The target is a hemerythrin domain-containing protein from Devosia.

Target sequence: MPRPDPATVHQVALDHQALLLLCDLLESVADRLPHDLDRAECLILGRALAPMLHRIRQHEEQVLFPALLGWGAVLPDIVETIDRLRLEHQVDGCYAEDVEDMLRSYGESRPNLAPDAAGFMLRGFFESLRRHVAFERQLLVPLFELTAEGRRGERS

Starting binder: MDKFFKKLENKVDFGPDKLDPSSRSKLKEFRPLMPKLREIRKRADSEEDEEEEVELAVEILELAFDLTVAFEKARRQRRRR

Structure prediction before any mutation:
Amino acid sequence: MPRPDPATVHQVALDHQALLLLCDLLESVADRLPHDLDRAECLILGRALAPMLHRIRQHEEQVLFPALLGWGAVLPDIVETIDRLRLEHQVDGCYAEDVEDMLRSYGESRPNLAPDAAGFMLRGFFESLRRHVAFERQLLVPLFELTAEGRRGERS
Amino acid sequence: MDKFFKKLENKVDFGPDKLDPSSRSKLKEFRPLMPKLREIRKRADSEEDEEEEVELAVEILELAFDLTVAFEKARRQRRRR
């Protein structure tokens, strides 16, 4: 079975950088609640969040995960790992909808949650995304370094 | 958010032409938008101006994420060579 296309895994790594940037922007919003909120930023992030998250996760589920499963005999836990990652994508997707609704409500000056609850929602969400990215990075980097360059003990 | 846009705008001004064709197209689309956003912000004192600002900033943010990924991809490719 052929290994996953290195370009596919590279694209996933780049998408992870975009997700971490999104998390930094959401954290900035959470840090400014309740006293220094930027309504326009809330509207902007509330509109941009789901399309970006959807595109990245769709690539993983439609391209990366099937490629990993096709290669599967090298990774003994890969089926359970992919099942877990699919579930995390579902949970984070539902969470993102709530985050979008909350950001829109604050941007429209009709908050649907008290500031403390909104802050907890934001932090739960971006920390969940950060953990998801960290797990995927740890899973994928040694795999491709092992198959592409031969050895661990990364030289650079 | 504004710091992110500023950093990307600076890269666009000094960035090389080593981007793939799709990313170069996005770069061309991005370049005029930052001056346009600044013009809207200078005059913005109405609800119509606020909506125009938000719509433009969403477009800029979506392009900015794509371009950030494209610049990082180009940088990693240079390291491999």
């Amino acid at each position: 079975m052929p290994r996953p296309d290195p370009a596919t895994v590279h694209q996933v790594a780049l998408d992870h950088q975009a997700l971490l940037l999104l998390c930094d922007l959401l954290e900035s919003v959470a840090d400014r609640l309740p006293h220094d909120l930027d309504r326009a930023e809330c509207l902007i992030l509330g509109r941009a969040l789901a399309p970006m998250l959807h595109r990245i996760r769709q690539h993983e589920e439609q391209v990366l995960f099937p490629a990993l499963l096709g290669w599967g005999a090298v990774l003994p836990d890969i089926v359970e790992t992919i099942d877990r990652l699919r579930l995390e994508h579902q949970v984070d997707g539902c969470y993102a909808e709530d985050v979008e609704d909350m950001l829109r409500s604050y941007g429209e000056s009709r908050p649907n949650l008290a500031p403390d609850a909104a802050g907890f929602m934001l932090r739960g969400f971006f920390e969940s995304l950060r953990r998801h990215v960290a797990f995927e990075r740890q899973l994928l980097v040694p795999l491709f370094e092992l198959t592409a360059e031969g050895r661990r003990g990364e030289r650079s | 958010m504004d710091k992110f846009f500023k950093k990307l705008e600076n890269k666009v001004d000094f960035g090389p032409d080593k981007l793939d064709p799709s990313s170069r197209s996005k770069l061309k689309e991005f370049r005029p938008l930052m001056p346009k956003l600044r013009e809207i912000r200078k005059r913005a004192d109405s609800e119509e101006d606020e909506e125009e600002e938000v719509e433009l900033a969403v477009e800029i943010l979506e392009l900015a994420f794509d371009l950030t990924v494209a610049f990082e991809k180009a940088r990693r490719q240079r390291r491999r060579r």

Every structure and every statement about binding here comes from computational prediction, not measurement.

## Trial 1: L61V and D66M

Both mutations fall in the binder's third helix. Leu61 lightly brushes target Leu25, Ile44, Leu45 and Ala48, while Asp66 has no consistent partner. Predicted affinity is much lower, and the starting design remains the incumbent. The variant cannot be placed reliably on the target. Valine may be too short to reach this hydrophobic patch, though D66M could also contribute.

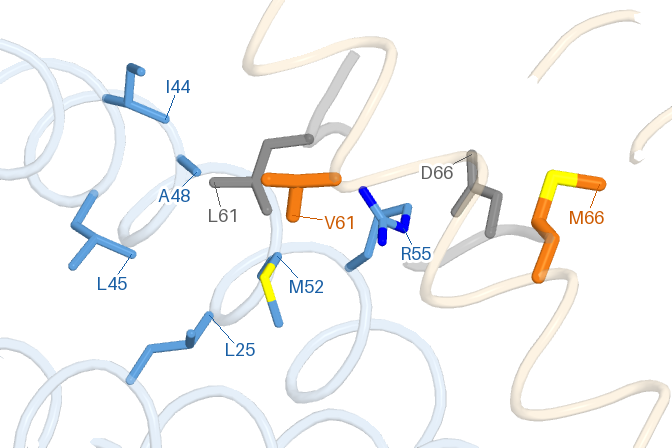
L61V and D66M near target Leu25, Ile44, Leu45, Ala48, Met52 and Arg55, with old side chains gray, new ones orange and target residues blue. Dashes in these pictures mark polar contacts in a single prediction; only those that persist from model to model count as bonds in the text.

## Trial 2: E55V and L61K

Binder Glu55 grazes target Arg47, and Leu61 lies at the same hydrophobic patch. The pair brings a large predicted loss and is dropped. No dependable binding geometry emerges. Lysine would put a charge among nonpolar side chains, a plausible cost, while E55V removes an acid near an arginine.

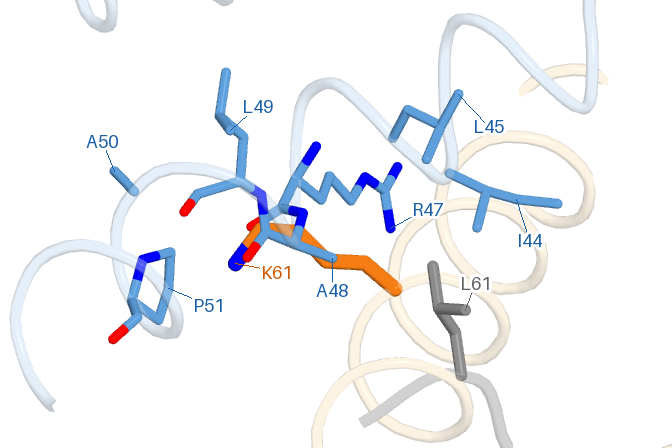
L61K overlaid on the incumbent's pose, near target Ile44, Leu45, Arg47 and Ala48.

## Trial 3: E55Q, F65Y and K73F

Along helix 3, Glu55 skims target Arg47, Phe65 nestles among target Leu21, Leu22, Leu25 and Met52, and Lys73 rests on target His10. The modelled interaction gets weaker, so the incumbent stays. The variant's placement is uncertain. Tyrosine's hydroxyl may be unwelcome in so greasy a pocket, but the three mutations cannot be separated.

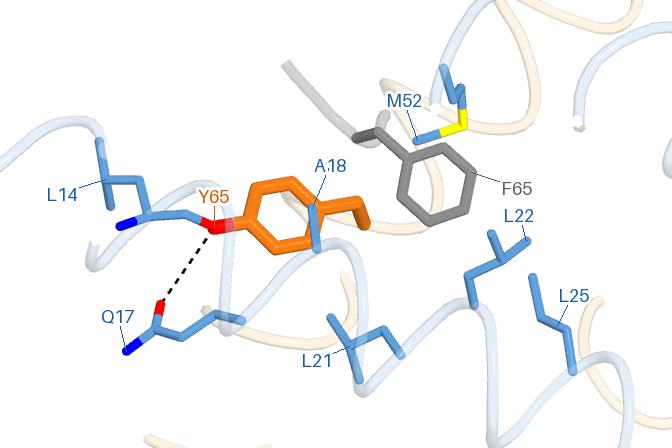
F65Y among target Leu21, Leu22, Leu25 and Met52.

## Trial 4: E51K, F65E and E72K

Binder Glu51 forms a salt bridge with target Arg47, Phe65 occupies the leucine-lined pocket, and Glu72 just reaches target Gln17. Predicted affinity falls sharply, and none of the mutations is kept. There is no trustworthy complex to inspect, but chemistry offers two suspects: Lys51 would repel Arg47, and Glu65 would bury a carboxylate among hydrocarbons.

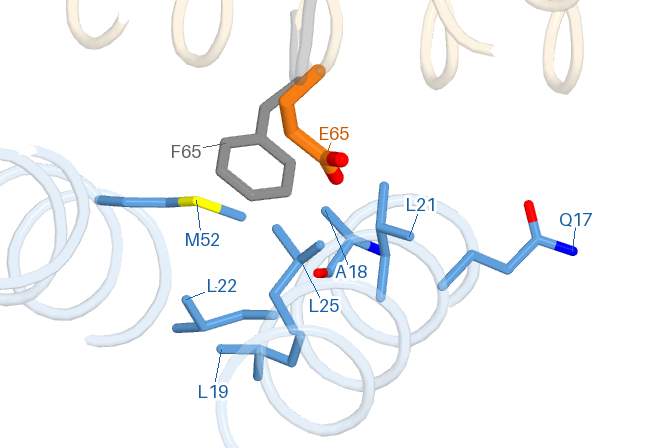
F65E overlaid on the incumbent's pose, near target Leu21, Leu22, Leu25 and Met52.

## Trial 5: F4L and R80A

Phe4, in the binder's first helix, leans on target Leu21. Arg80, near the end of helix 3, has no regular partner. The result is a predicted gain, and this variant becomes the incumbent. Neither Leu4 nor Ala80 holds a lasting contact with the target, so the contacts do not explain the improvement. The ring at position 4 appears dispensable.

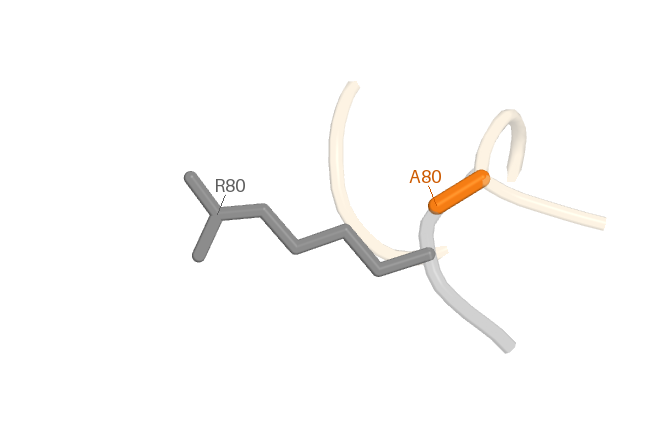
R80A, with the earlier binder overlaid on the variant's pose and no target residue near enough to draw.

## Trial 6: G15V, E53A and V58T

Binder Gly15 sits in a loop with no stable target contact. In helix 3, Glu53 grazes target Ala40, and Val58 lies against target Ile44, Arg47 and Ala48. The modelled interaction becomes far weaker, and the set is discarded. With no reliable arrangement of the complex, the cause is open. One possibility is that the loop needs glycine's backbone freedom.

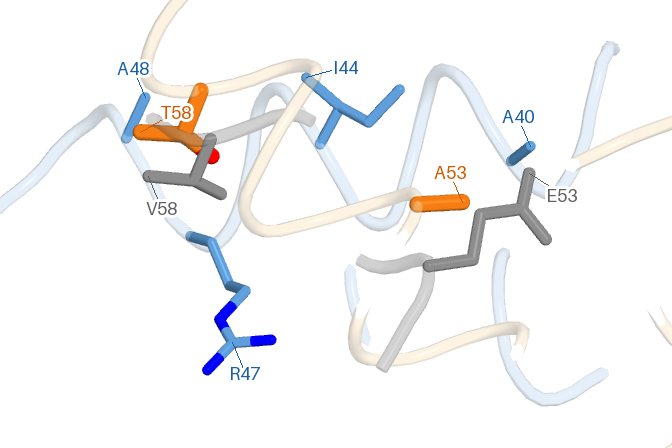
V58T and E53A beside target Ala40, Ile44, Arg47 and Ala48.

## Trial 7: M1I, E50Y and E62Q

Binder Met1 lies across target Glu41, Ile44 and Leu45, with a backbone hydrogen bond to Glu41. In helix 3, Glu50 and Glu62 form salt bridges with target Arg39 and Arg55, respectively. Predicted affinity is lower, and the incumbent holds.

Ile1 adds target Leu25 but loses the hydrogen bond. Tyr50 meets target Arg39, Ala40 and Leu43 and hydrogen-bonds to the Ala40 backbone. Gln62 finds no partner, and binder Thr68 leaves target Leu21. The new packing probably fails to repay these losses, especially the salt bridges.

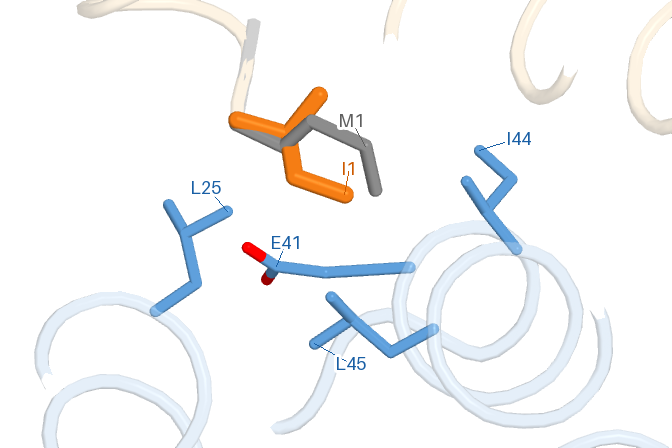
M1I beside target Leu25, Glu41, Ile44 and Leu45.

## Trial 8: R31Q and F65I

Arg31, in binder helix 2, does not engage the target, whereas Phe65 contacts target Ala18, Leu21, Leu22, Leu25 and Met52. A large predicted loss follows, and the pair is set aside. The variant has no well-defined position. F65I is the likelier cause, since a short, branched side chain would fill this pocket differently from a flat ring.

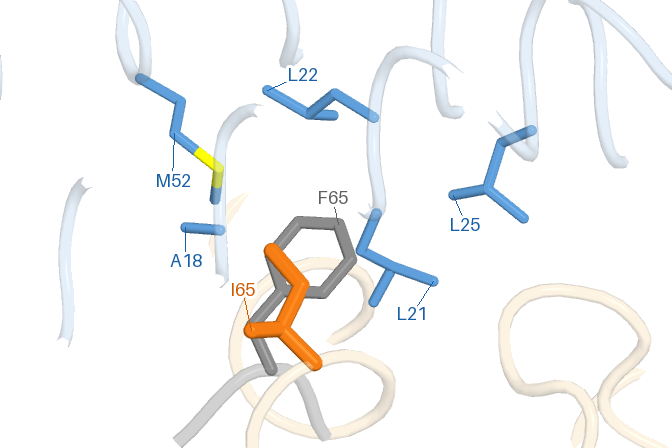
F65I among target Ala18, Leu21, Leu22, Leu25 and Met52.

## Trial 9: K3R and R81Q

Neither Lys3 in helix 1 nor Arg81 at the binder's C-terminus touches the target consistently. Predicted affinity is essentially unchanged, so the incumbent is retained. Arg3 comes near the like charge of target Arg32, apparently at little cost, and Gln81 remains unengaged.

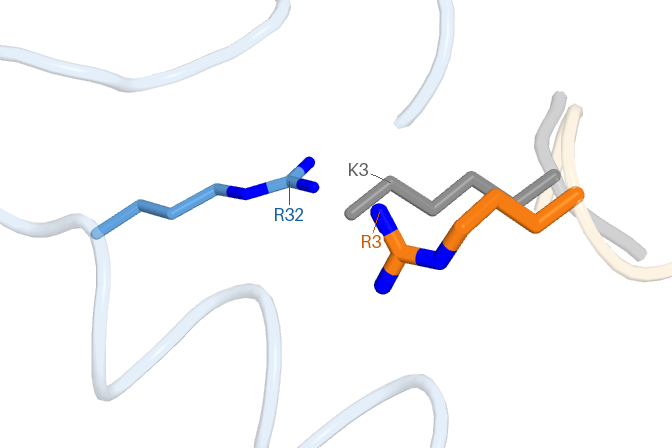
K3R near target Arg32.

## Trial 10: K3Q and E51Q

Binder Lys3 has no fixed partner, while Glu51 pairs with target Arg47. The modelled interaction weakens greatly, and neither mutation is adopted. The binder's placement becomes unreliable. Glutamine keeps roughly the shape of glutamate without its charge, so this result, alongside trial 4, suggests that the salt bridge matters, although neither trial isolates it.

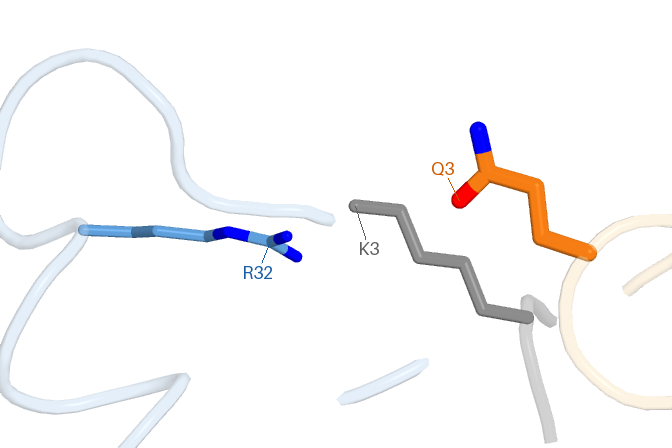
K3Q overlaid on the incumbent's pose, near target Arg32.

## Trial 11: E53Q and L61V

Binder Glu53 makes glancing contact with target Ala40, as Leu61 does with target Leu25, Ile44, Leu45 and Ala48. Predicted affinity is far lower, leaving the incumbent in place. Again the complex is poorly defined. Leu61 has now been replaced alongside three different mutations, always with a large predicted loss, so it probably matters more than its light contacts imply. Glu53, also changed in trial 6, may contribute too.

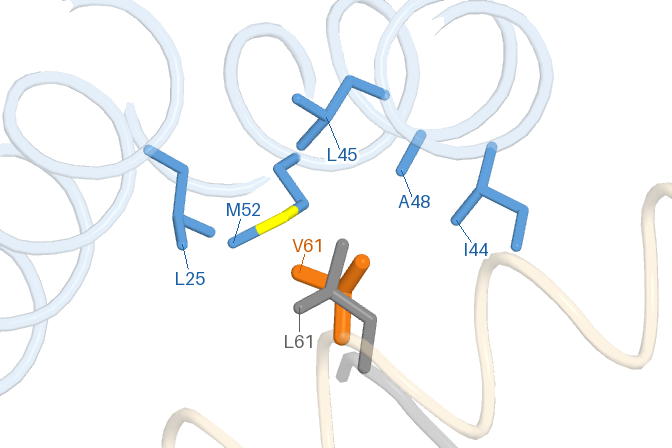
L61V facing target Leu25, Ile44, Leu45, Ala48 and Met52.

## Trial 12: R31Q and V69A

Binder Arg31 has no target partner, and Val69 in helix 3 rests against target Leu14 and Gln17. The modelled interaction gets stronger, and both mutations are carried forward.

Gln31 stays unengaged, Ala69 keeps valine's partners, and binder Lys73 gains a hydrogen bond to target His10. The smaller side chain may let the helix settle better, and alanine also favors helix formation. That R31Q is tolerated here points more firmly to F65I in trial 8.

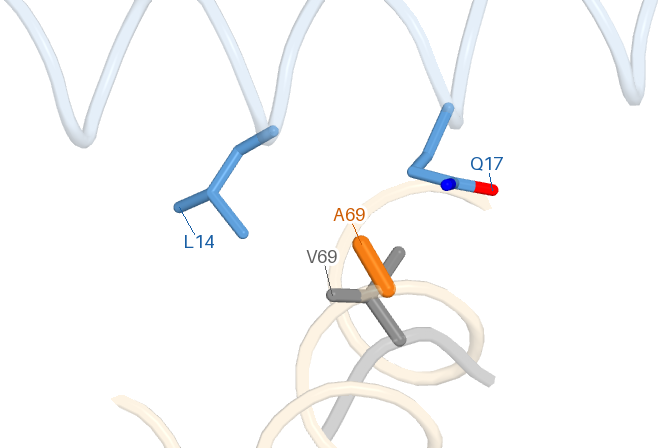
V69A beside target Leu14 and Gln17.

## Trial 13: A64L and F65L

Binder Ala64 just touches target Leu21, next to Phe65 in its pocket. This pair gives a predicted loss and is not kept.

The binder shifts. Leu64 finds no steady partner, and Leu65 retains target Leu21, Leu22 and Met52 but not Ala18 or Leu25. Binder Leu61 gains target Leu45, while Met1 loses it and Val54 loses target Leu43. Leucine seems to underfill the pocket, though added bulk at position 64 could also drive the shift.

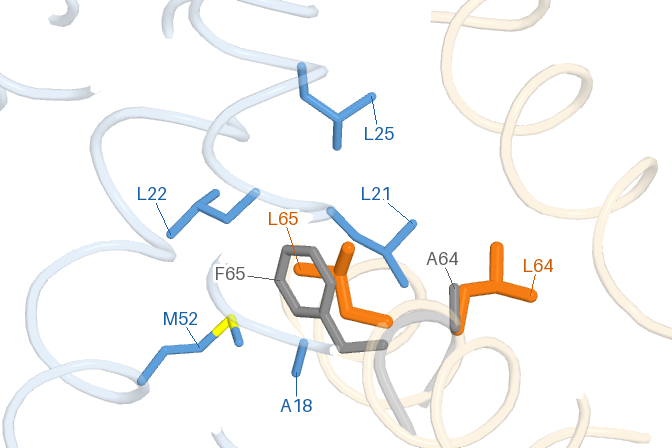
F65L and A64L near target Ala18, Leu21, Leu22, Leu25 and Met52.

## Trial 14: K3R, V58T and K73V

Binder Lys3 is unengaged, Val58 contacts target Ile44, Arg47 and Ala48, and Lys73 rests on and hydrogen-bonds to target His10. Predicted affinity is higher, and all three enter the incumbent.

Arg3 has no lasting partner. Thr58 keeps Arg47 and Ala48 but releases Ile44, and Val73 moves to target Ala13 and Leu14, nonpolar neighbors that suit it. Binder Leu61 now presses on target Ile44 and Leu45, and Asp66 forms a salt bridge with target Arg55, though Val54 loses Ile44 and Phe65 loses Ala18. The gain may come from this reseating of helix 3. V58T alone now seems an unlikely explanation for trial 6.

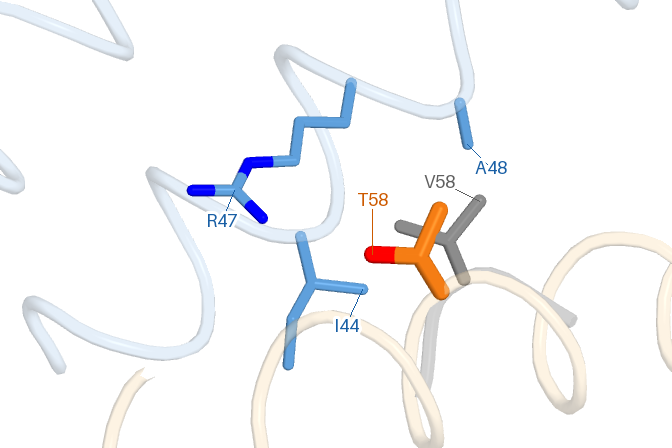
V58T beside target Ile44, Arg47 and Ala48.

## Trial 15: K11Y and E72I

Lys11 in binder helix 1 makes no regular target contact, and Glu72 in helix 3 lies against target Gln17. The outcome is a predicted gain, giving a new incumbent.

Tyr11 stays off the target, while Ile72 keeps Gln17 and adds target Leu21, plausibly extending the hydrophobic interface. Binder Asp20 gains target His10 and Leu61 gains target Leu25. Met1, Ala69 and Val73 shed some packing, and binder Lys26 approaches the like charge of target Arg55, so the rearrangement is mixed.

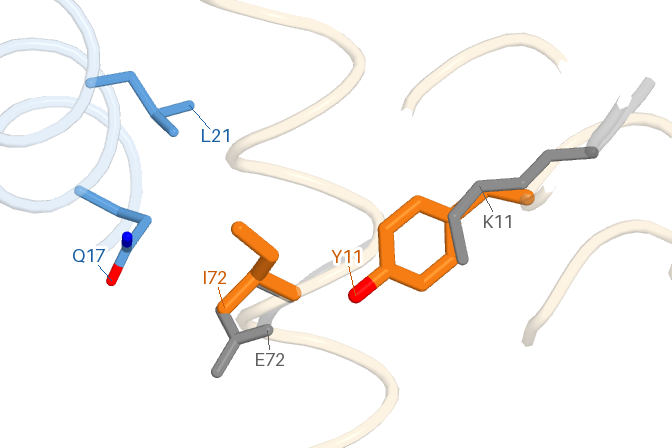
E72I and K11Y, with target Gln17 and Leu21.

## Trial 16: V54I and T58V

Binder Val54 sits against target Leu43, Ile44 and Arg47, and Thr58, a helical turn away, against Arg47 and Ala48. The modelled interaction is weaker, so the incumbent stands.

Val58 regains Ile44, but the larger Ile54 retains only Arg47. Binder Asp20 loses its hydrogen bond and packing with target His10, while binder Arg41 gains a salt bridge to target Asp38. Extra bulk at position 54 may seat the helix less well.

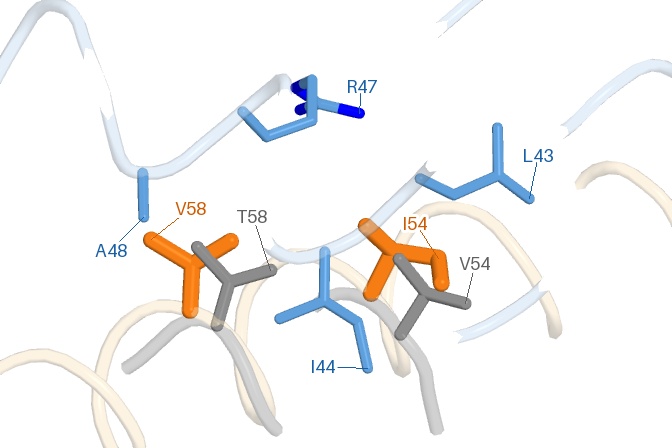
T58V and V54I near target Leu43, Ile44, Arg47 and Ala48.

## Trial 17: T58V and T68A

Binder Thr58 contacts target Arg47 and Ala48, and Thr68 leans on target Leu21. Predicted affinity drops steeply, and the pair is rejected.

Val58 again reaches Ile44, but Ala68 only skims Leu21. Binder Leu61 loses target Leu25 and Ala48, and Glu62 also loses Ala48. New contacts from binder Leu4 to target Leu25 and Ala69 to target Leu14 seemingly cannot compensate for this loosened center. Either mutation could be responsible.

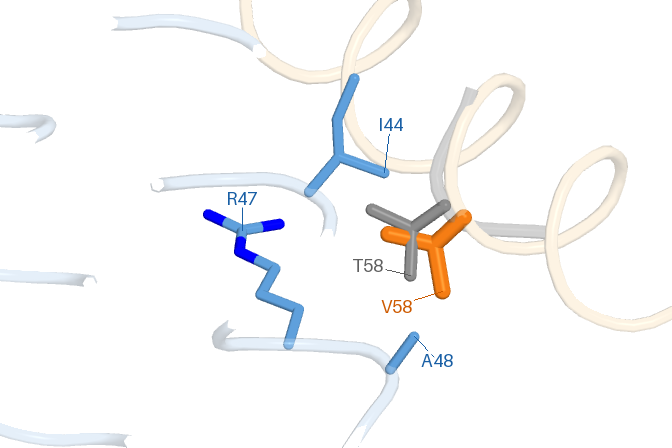
T58V beside target Ile44, Arg47 and Ala48.

## What the predictions favor

The best design comes from trial 15 and carries K3R, F4L, K11Y, R31Q, V58T, V69A, E72I, K73V and R80A. Its interface is modelled with confidence, and its predicted affinity is far higher than the starting design's.

Final binder: MDRLFKKLENYVDFGPDKLDPSSRSKLKEFQPLMPKLREIRKRADSEEDEEEEVELATEILELAFDLTAAFIVARRQRRAR

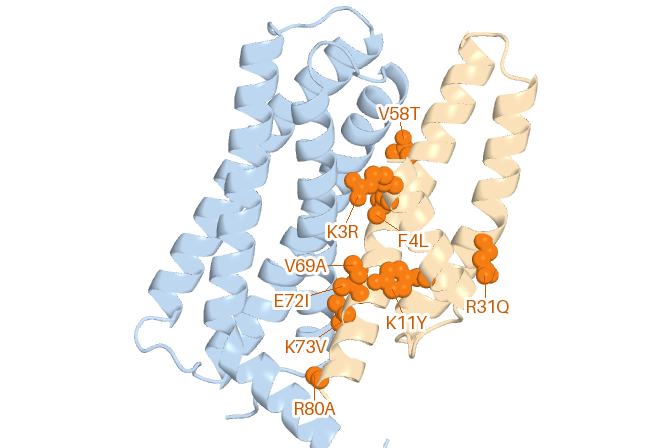
The final complex, with the target pale blue, the binder pale orange and side chains that differ from the start as orange spheres.

The predictions favor one long binder helix laid along the target's hydrophobic surface. At its center, they favor phenylalanine at position 65, against target Leu21, Leu22, Leu25 and Met52, and leucine at 61, against target Leu25, Ile44, Leu45 and Ala48. Every variant altering either position shows a predicted loss, even with hydrophobic replacements, though always alongside other mutations.

Around this core, modest side chains fare best: valine at 54, threonine at 58 and 68, and alanine at 69. Nonpolar Ile72 and Val73 extend the interface over target Leu21, Gln17 and Leu14. At the edges, binder Glu51 and Asp66 supply acids for target Arg47 and Arg55, while Met1, Asp20 and Arg76 hydrogen-bond to target Glu41, His10 and Gln17, respectively.

The models argue against putting charge into the hydrophobic core, shrinking or reshaping its two central side chains, adding bulk at 54 or 64, and removing the acids that face the target's arginines.